The target is an anti-sigma factor from an unclassified Rhodococcus, or possibly one domain of it.

Target sequence: MALSEVATSRTPVELRVRAEDGQLPVLRAVAEVIAVLTDFNLDHVSDIKLAVDEICTVLVKDSAADADLVCCFEFLVDELAVRIDIDTHTDTVPDPHSFGWHVLKTVTDTIATTHTPRPGGGFHTTVEFTKSSRSGT

Starting minibinder: SSSSEEEERRRMRKIFEVLLEVVRLLSEVDGEDEDAEYILYVSVDEDEDEEEDRYLERIQSEMRGSRRRIRLVIRRR

Predicted starting complex, target first:
């Protein structure tokens, strides 16, 4: 559904903050509020918070100078889709061989990373994940 | 009314409820930097109505009381 819709309803709430460790508690709290209000059960709320926190933590560590984190939350009938965008120095984060990545794959329904080289060096890094609210009910 | 239309109206109400609570959260959560800017974008499809206006007034009231720079950008389709 969200994957079949192209333009206008895919990013209903987008939050932009500076890519700094000090913003991680804010991002975790926002993810929690969104998950609770969109009717996820407590285990799924915890999973969504963990996913956002882990992704943002690793991306901030490689963020370009003065970069912003852009977190886009898309609410579908039975699914939350989250896209996190940031300029990074390398194309190595999130590390797909890390323990953190394995946790991410366990707590999300889908997750993928895309790196697009920038003309002046570095990358535009995008991490997308989904979580279904139907599961486990 | 159609099941599809009622579903869309319910979804829009949920989005505004989310926005209101996110703004309340941003107003209270101790961010690190007063310079930090929180920009919220939301896309809405249809005409504004009375319920939507009430949510927007509440959101704007919360933003005015915040010590944080919070901007809400509403895009109509």
């Amino acid at each position: 559904m969200a994957l079949s819709e192209v333009a206008t309803s895919r990013t209903p709430v987008e939050l932009r903050v500076r890519a700094e460790d000090g913003q991680l508690p804010v991002l975790r709290a926002v993810a929690e509020v969104i998950a609770v209000l969109t009717d996820f059960n407590l285990d799924h709320v915890s999973d969504i918070k963990l996913a956002v926190d882990e992704i943002c933590t690793v991306l901030v560590k490689d963020s370009a100078a003065d970069a912003d984190l852009v977190c886009c939350f898309e609410f579908l009938v039975d699914e939350l889709a989250v896209r996190i965008d940031i300029d990074t120095h390398t194309d190595t984060v999130p590390d797909p061989h890390s323990f953190g990545w394995h946790v991410l794959k366990t707590v999300t329904d889908t997750i993928a990373t895309t790196h697009t080289p920038r003309p002046g060096g570095g990358f535009h890094t995008t991490v997308e994940f989904t979580k279904s609210s139907r599961s486990g009910t | 009314s159609s099941s599809s239309e009622e579903e869309e109206r319910r979804r829009m109400r949920k989005i505004f409820e989310v926005l209101l609570e996110v703004v309340r959260l941003l107003s209270e959560v101790d961010g690190e930097d007063e310079d930090a800017e929180y920009i919220l974008y939301v896309s809405v499809d249809e005409d504004e109505d009375e319920e939507e206006d009430r949510y927007l007034e509440r959101i704007q009231s919360e933003m005015r009381g915040s010590r944080r720079r919070i901007r809400l950008v509403i895009r109509r389709r």

All structures and outcomes here are computed predictions, not measurements.

## Candidate 1

Q: Would the swap E7F make the binder better?

A: Probably not; it looks unchanged. Either side chain on the binder's first helix only grazes the target's V77. The starting design remains the template, the best design so far, on which each candidate is built.

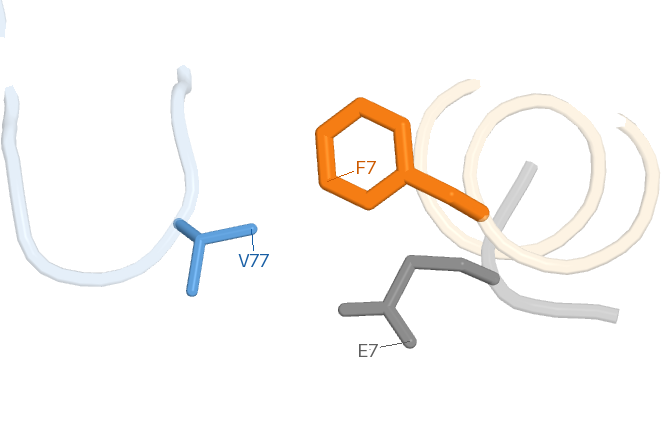
E7F beside the target's V77, with the old side chain gray, the new one orange and target residues blue. In every panel, a dashed line is a polar contact in that particular model; some don't hold up in repeat predictions, and the text doesn't count them.

## Candidate 2

Q: Does L26F make this binder stickier?

A: No, it is predicted to be less sticky. The ring packs against the target's L15 and V30, which leucine only brushes, but binder V29 and Y38 lose their packing with target V26 and Q23. The added bulk may displace its neighbours.

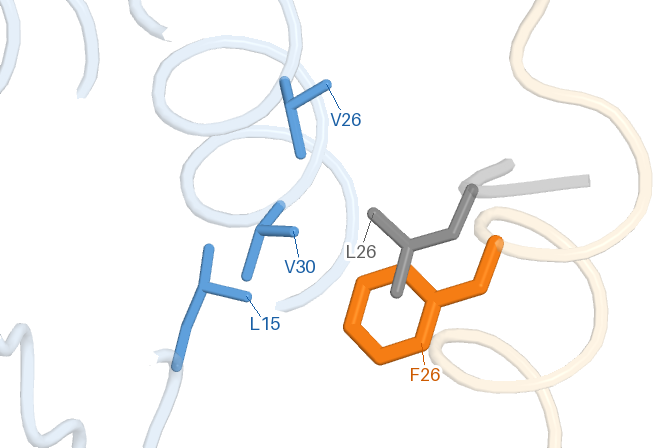
L26F with the target's L15, V26 and V30.

## Candidate 3

Q: Would the binder bind better or worse after E7P and S43Q?

A: Neither; predicted binding is similar. P7 has no lasting contact, and Q43, on the binder's first strand, only skims the target's R10–P12 loop.

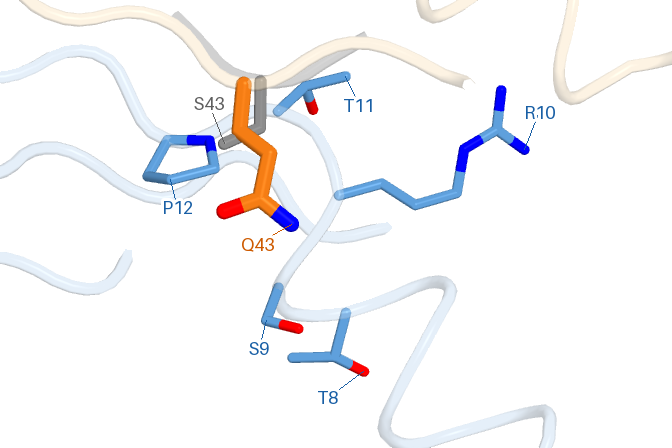
S43Q beside target residues T8 to P12.

## Candidate 4

Q: Is the E32R variant predicted to bind more strongly?

A: No, it appears comparable. This loop position goes from no stable contact to grazing the target's G22, so reversing its charge seems to matter little.

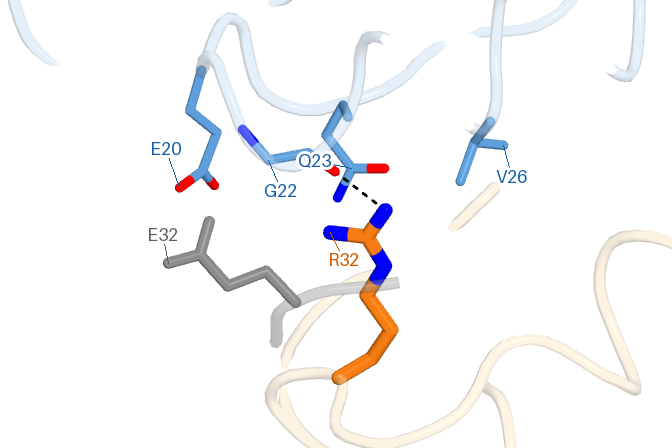
E32R near the target's E20, G22, Q23 and V26.

## Candidate 5

Q: How should E17D, L25F, L26I and E32K together rank against the template?

A: Below it, in predicted binding. On the binder's helix, position 25 shifts from the target's A29 and V30 to V26 and A29, while the other swapped sites make little or no contact. Binder K14 loses its hydrogen bond to target L37, and Y38 its packing on target Q23. No single swap can be blamed.

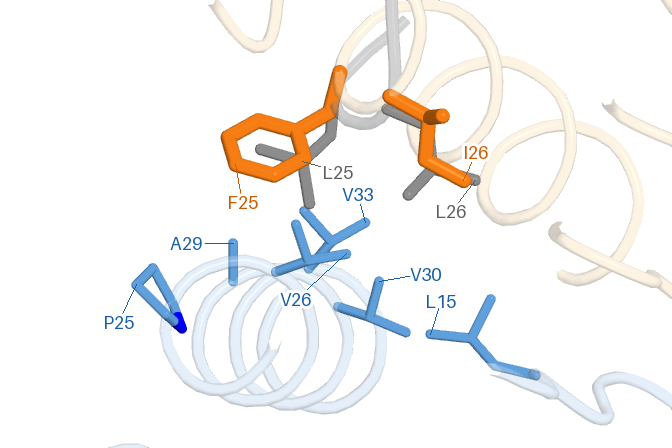
L25F and L26I with the target's L15, V26, A29 and V30.

## Candidate 6

Q: Would V42T make the binder better?

A: Probably, yes. Valine on the binder's strand only brushes the target's P12, whereas threonine hydrogen-bonds to its backbone. Binder K14 also gains packing against target L37. Threonine keeps valine's branched shape and adds a hydroxyl, which plausibly suits this exposed backbone. This becomes the template.

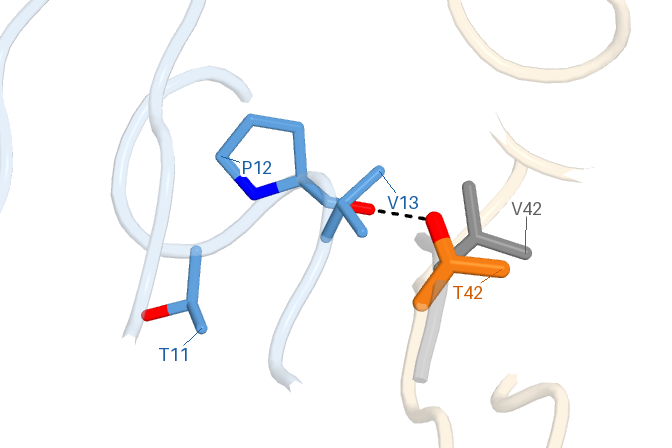
V42T with the target's T11, P12 and V13.

## Candidate 7

Q: Do Y38W and I39V make this binder stickier?

A: No, it is predicted to be far less sticky. W38 still rests on the target's L15 and V17 but loses tyrosine's packing and hydrogen bond with Q23. V39 loses isoleucine's packing and backbone hydrogen bond with target R16. Either loss could loosen the pairing of binder and target strands.

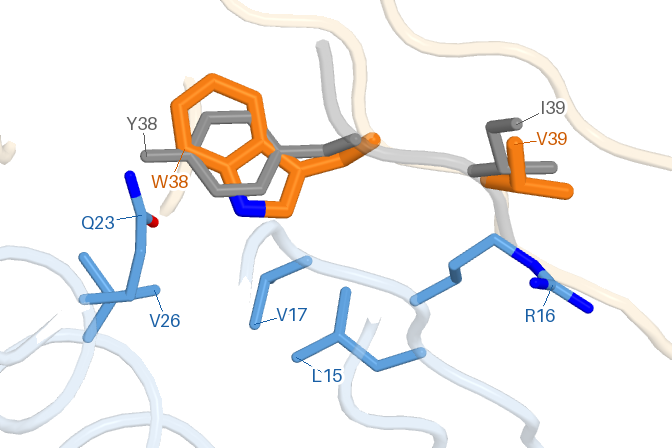
Y38W and I39V with the target's L15, R16, V17 and Q23.

## Candidate 8

Q: Would the binder bind better or worse after E7L?

A: Neither; it is expected to be similar. Neither side chain holds a contact with the target, so the added hydrophobicity has no evident partner.

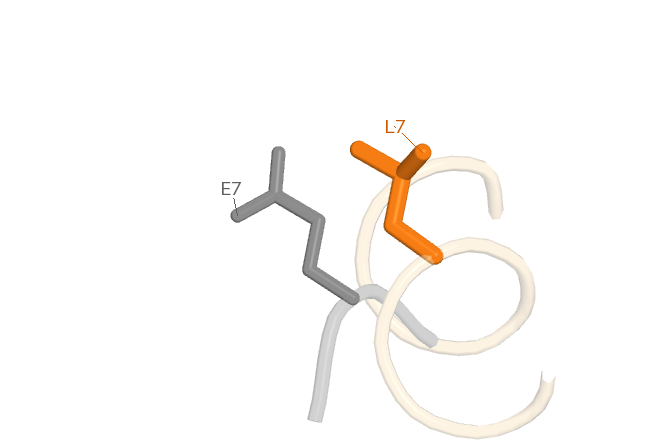
E7L, with no target residue close enough to draw.

## Candidate 9

Q: Is the variant with V22S and L40Q predicted to bind more strongly?

A: No, it appears to bind far more weakly, and it cannot be placed reliably on the target. In the template, binder V22 rests on target V30, and binder L40 on target L15. Polar replacements probably suit these hydrophobic partners poorly.

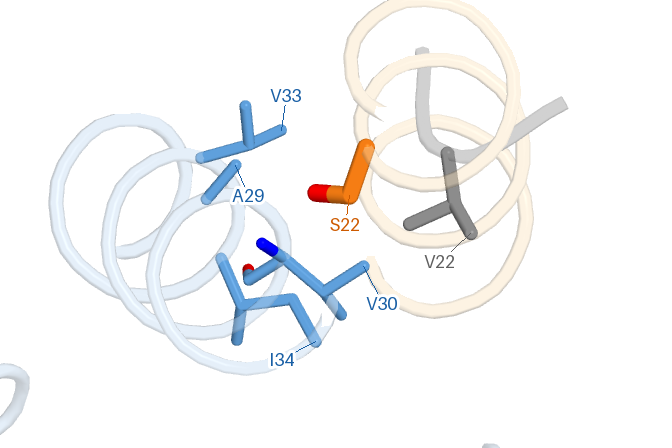
V22S, overlaid on the earlier pose, with the target's A29, V30, V33 and I34.

## Candidate 10

Q: How should V18W, E21F, Y41I and R77L together rank against the template?

A: Far below it in predicted binding, with no trustworthy docked position. In the template, V18 nestles among the target's I34, L37 and F75, E21 leans on L37, Y41 pairs with E14, and R77 has no lasting contact. Tryptophan may overfill the site at 18, though that swap is not isolated.

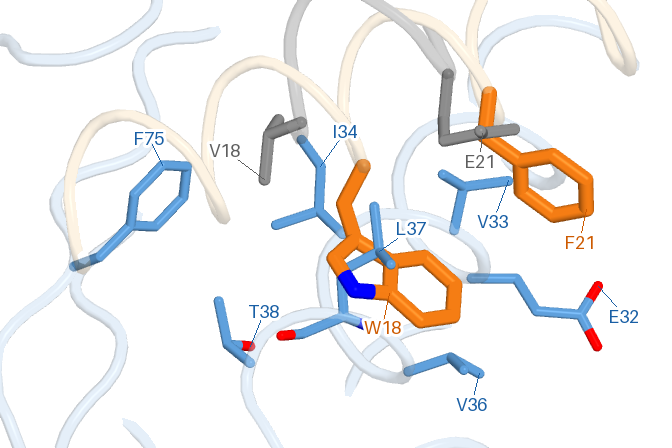
V18W and E21F, overlaid on the earlier pose, with the target's I34, L37 and F75.

## Candidate 11

Q: Would L25W make the binder better?

A: Probably not; it looks far worse, and the predicted binding mode becomes uncertain. Leucine lies against A29 and V30 of the target's helix, where there is probably too little room for tryptophan's double ring.

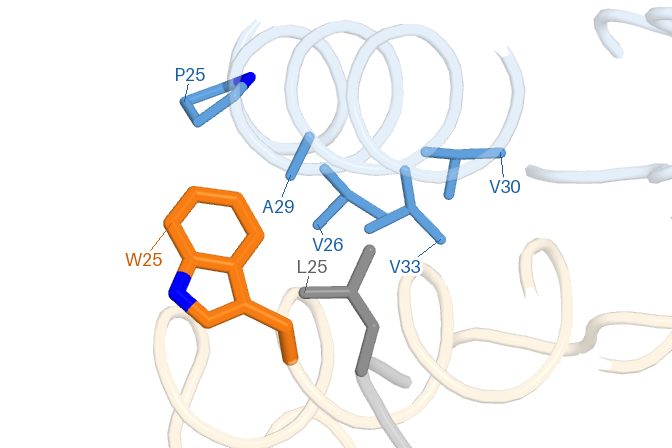
L25W, overlaid on the earlier pose, with the target's V26, A29 and V30.

## Candidate 12

Q: Do E21D, D33N, Y38I and L40K make this binder stickier?

A: No, it is predicted to be far less sticky, with no dependable placement. In the template, D33 holds no contact, but E21 touches the target's L37, and Y38 and L40 cover its L15. Losing tyrosine's hydrogen bond to target Q23 and putting a charge against L15 are both plausible causes.

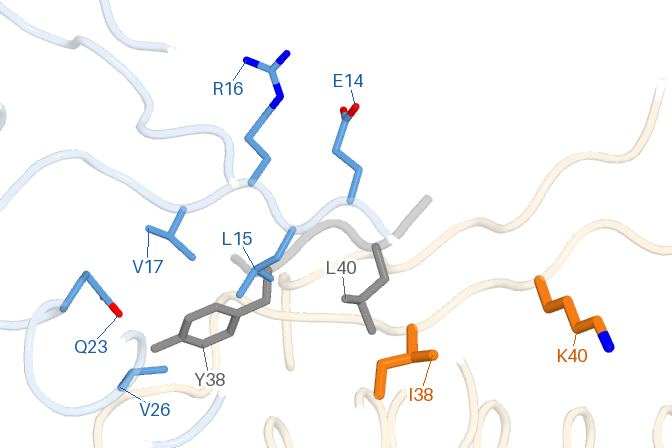
Y38I and L40K, overlaid on the earlier pose, with the target's L15, V17 and Q23.

## Candidate 13

Q: Would the binder bind better or worse after S43T?

A: Neither; predicted binding is similar. Position 43 gains a backbone hydrogen bond with the target's T11, and binder I15 trades packing on target P12 for T11. The template stays as it is.

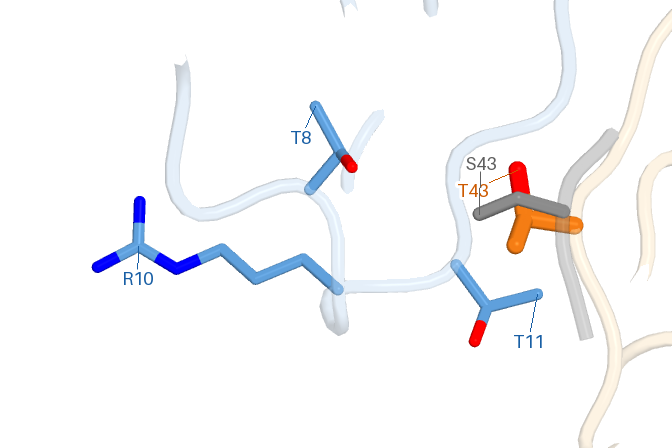
S43T with the target's T8, R10 and T11.

## Candidate 14

Q: Is the Y41T variant predicted to bind more strongly?

A: Yes, it appears to. Both residues pack against the target's E14 and pair with it backbone to backbone, so the contacts do not explain the gain. Y41T joins the template.

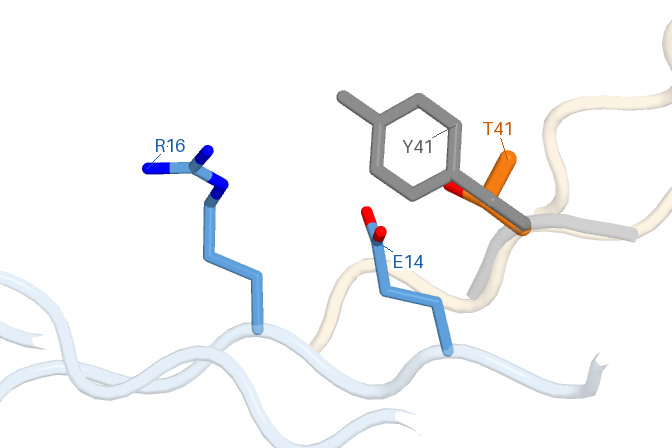
Y41T with the target's E14 and R16.

## Candidate 15

Q: How should E17R, L25Y, A36K and S43A together rank against the template?

A: Far below it in predicted binding, without a convincing docked arrangement. Binder E17, A36 and S43 only graze the target in the template, whereas L25 packs against its A29 and V30. Given the L25W result, the bulky tyrosine is the likeliest cause.

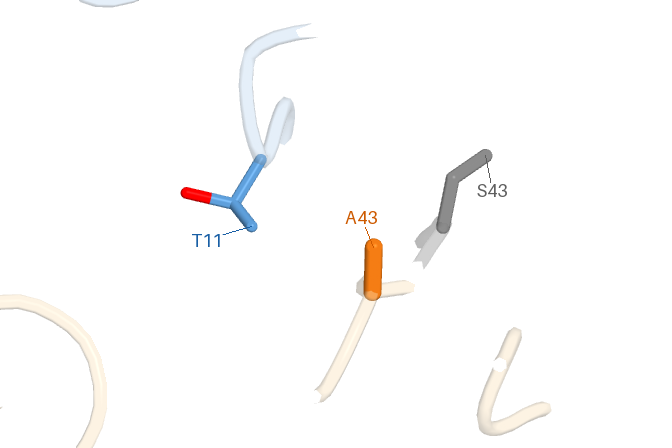
S43A beside the target's T11.

## Candidate 16

Q: Would M12S and E48I make the binder better?

A: Probably, yes. Serine on the binder's helix gives up methionine's packing on the target's T11, and loop position 48 has no lasting contact before or after. The contacts offer no reason for the gain, and neither swap can take sole credit. Both enter the template.

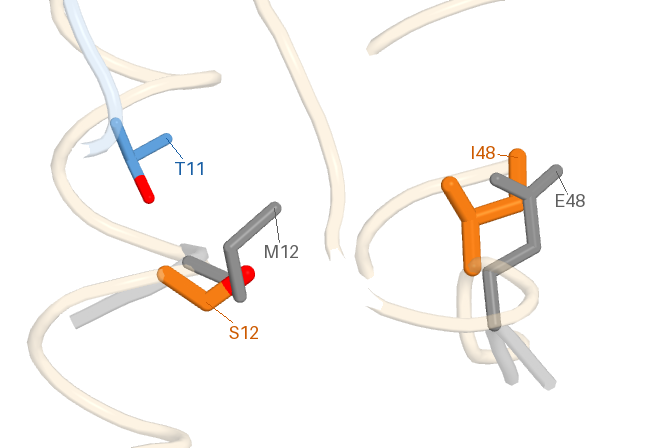
M12S and E48I, with the target's T11.

## Candidate 17

Q: Do R11L, V18I, D33N and S43T make this binder stickier?

A: Yes, it is predicted to be stickier. I18 keeps valine's partners, the target's I34, L37 and F75, and may fill the space more fully. N33 removes a negative charge near target E20, possibly easing repulsion. L11 and T43 touch the target only lightly, and S43T alone changed little earlier. The credit cannot be divided, and all four enter the template.

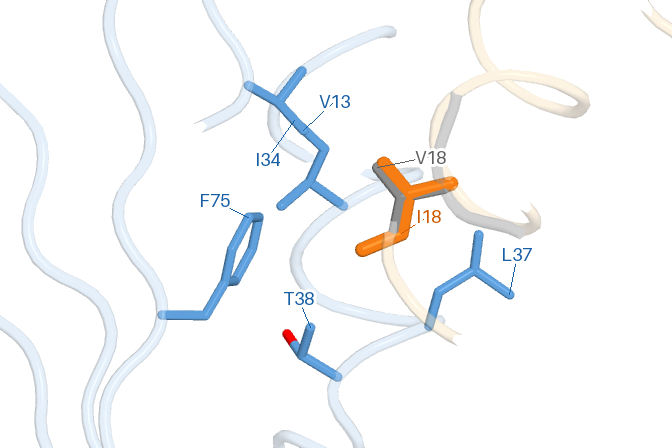
V18I with the target's V13, I34, L37, T38 and F75.

## Candidate 18

Q: Would the binder bind better or worse after L11M, I18Y, L19W and T43E?

A: Far worse, by prediction. Y18 hydrogen-bonds to the target's L37 and T38 but loses packing on I34, and W19 only brushes target V13, where leucine packed. M11 grazes target F75, and E43 gains a backbone hydrogen bond with target T11. The new bonds may not make up for poorer hydrophobic fit.

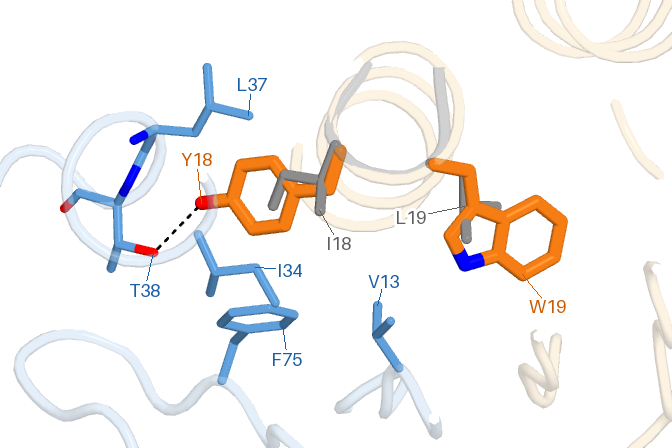
I18Y and L19W with the target's V13, I34, L37, T38 and F75.

## Candidate 19

Q: Is E7L predicted to strengthen binding on the current template?

A: No, it appears comparable. Position 7 again makes no lasting contact with either side chain.

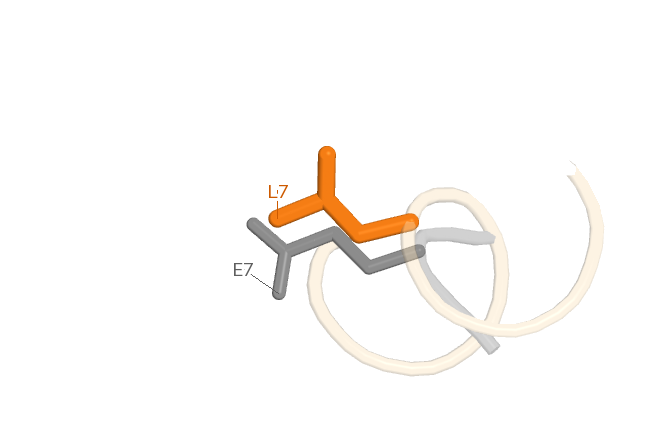
E7L, with no target residue near enough to show.

## The best design

Candidate 17 is the best overall, carrying R11L, M12S, V18I, D33N, Y41T, V42T, S43T and E48I. It is predicted to bind far better than the starting design, with a confidently modelled interface.

Final sequence: SSSSEEEERRLSRKIFEILLEVVRLLSEVDGENEDAEYILTTTVDEDIDEEEDRYLERIQSEMRGSRRRIRLVIRRR

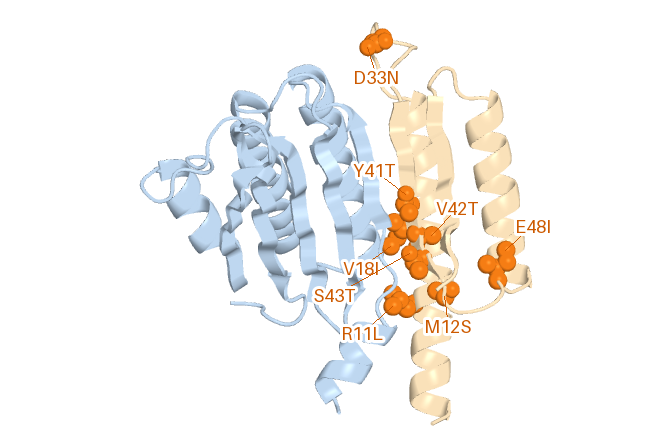
The final complex, with the target pale blue, the binder pale orange and side chains that differ from the start as orange spheres.

## What this target wants

The predictions favor a binder helix with moderately sized aliphatic side chains: I15 against the target's T11 and F75, I18 among I34, L37 and F75, L19 on V13, V22 on V30, and L25 on A29 and V30. Binder V29 extends this patch to target V26, while K14 hydrogen-bonds to the backbone of target L37 and E21 leans on that residue.

They also favor a strand paired with the target's own, through backbone bonds from binder I39 to target R16 and from T41 to E14. Binder Y38 covers target L15 and V17 and hydrogen-bonds to Q23, and L40 adds hydrophobic packing on L15. Threonine helps at both 41 and 42, the latter bonding to the backbone of target P12.

The predictions argue against aromatic bulk at binder positions 25 and 26. On the weaker evidence of combined swaps, they also disfavor large rings at 18 and 19, polar residues at 22 and 40, and replacing Y38. Single swaps at the peripheral positions 7, 32 and 43 make little predicted difference.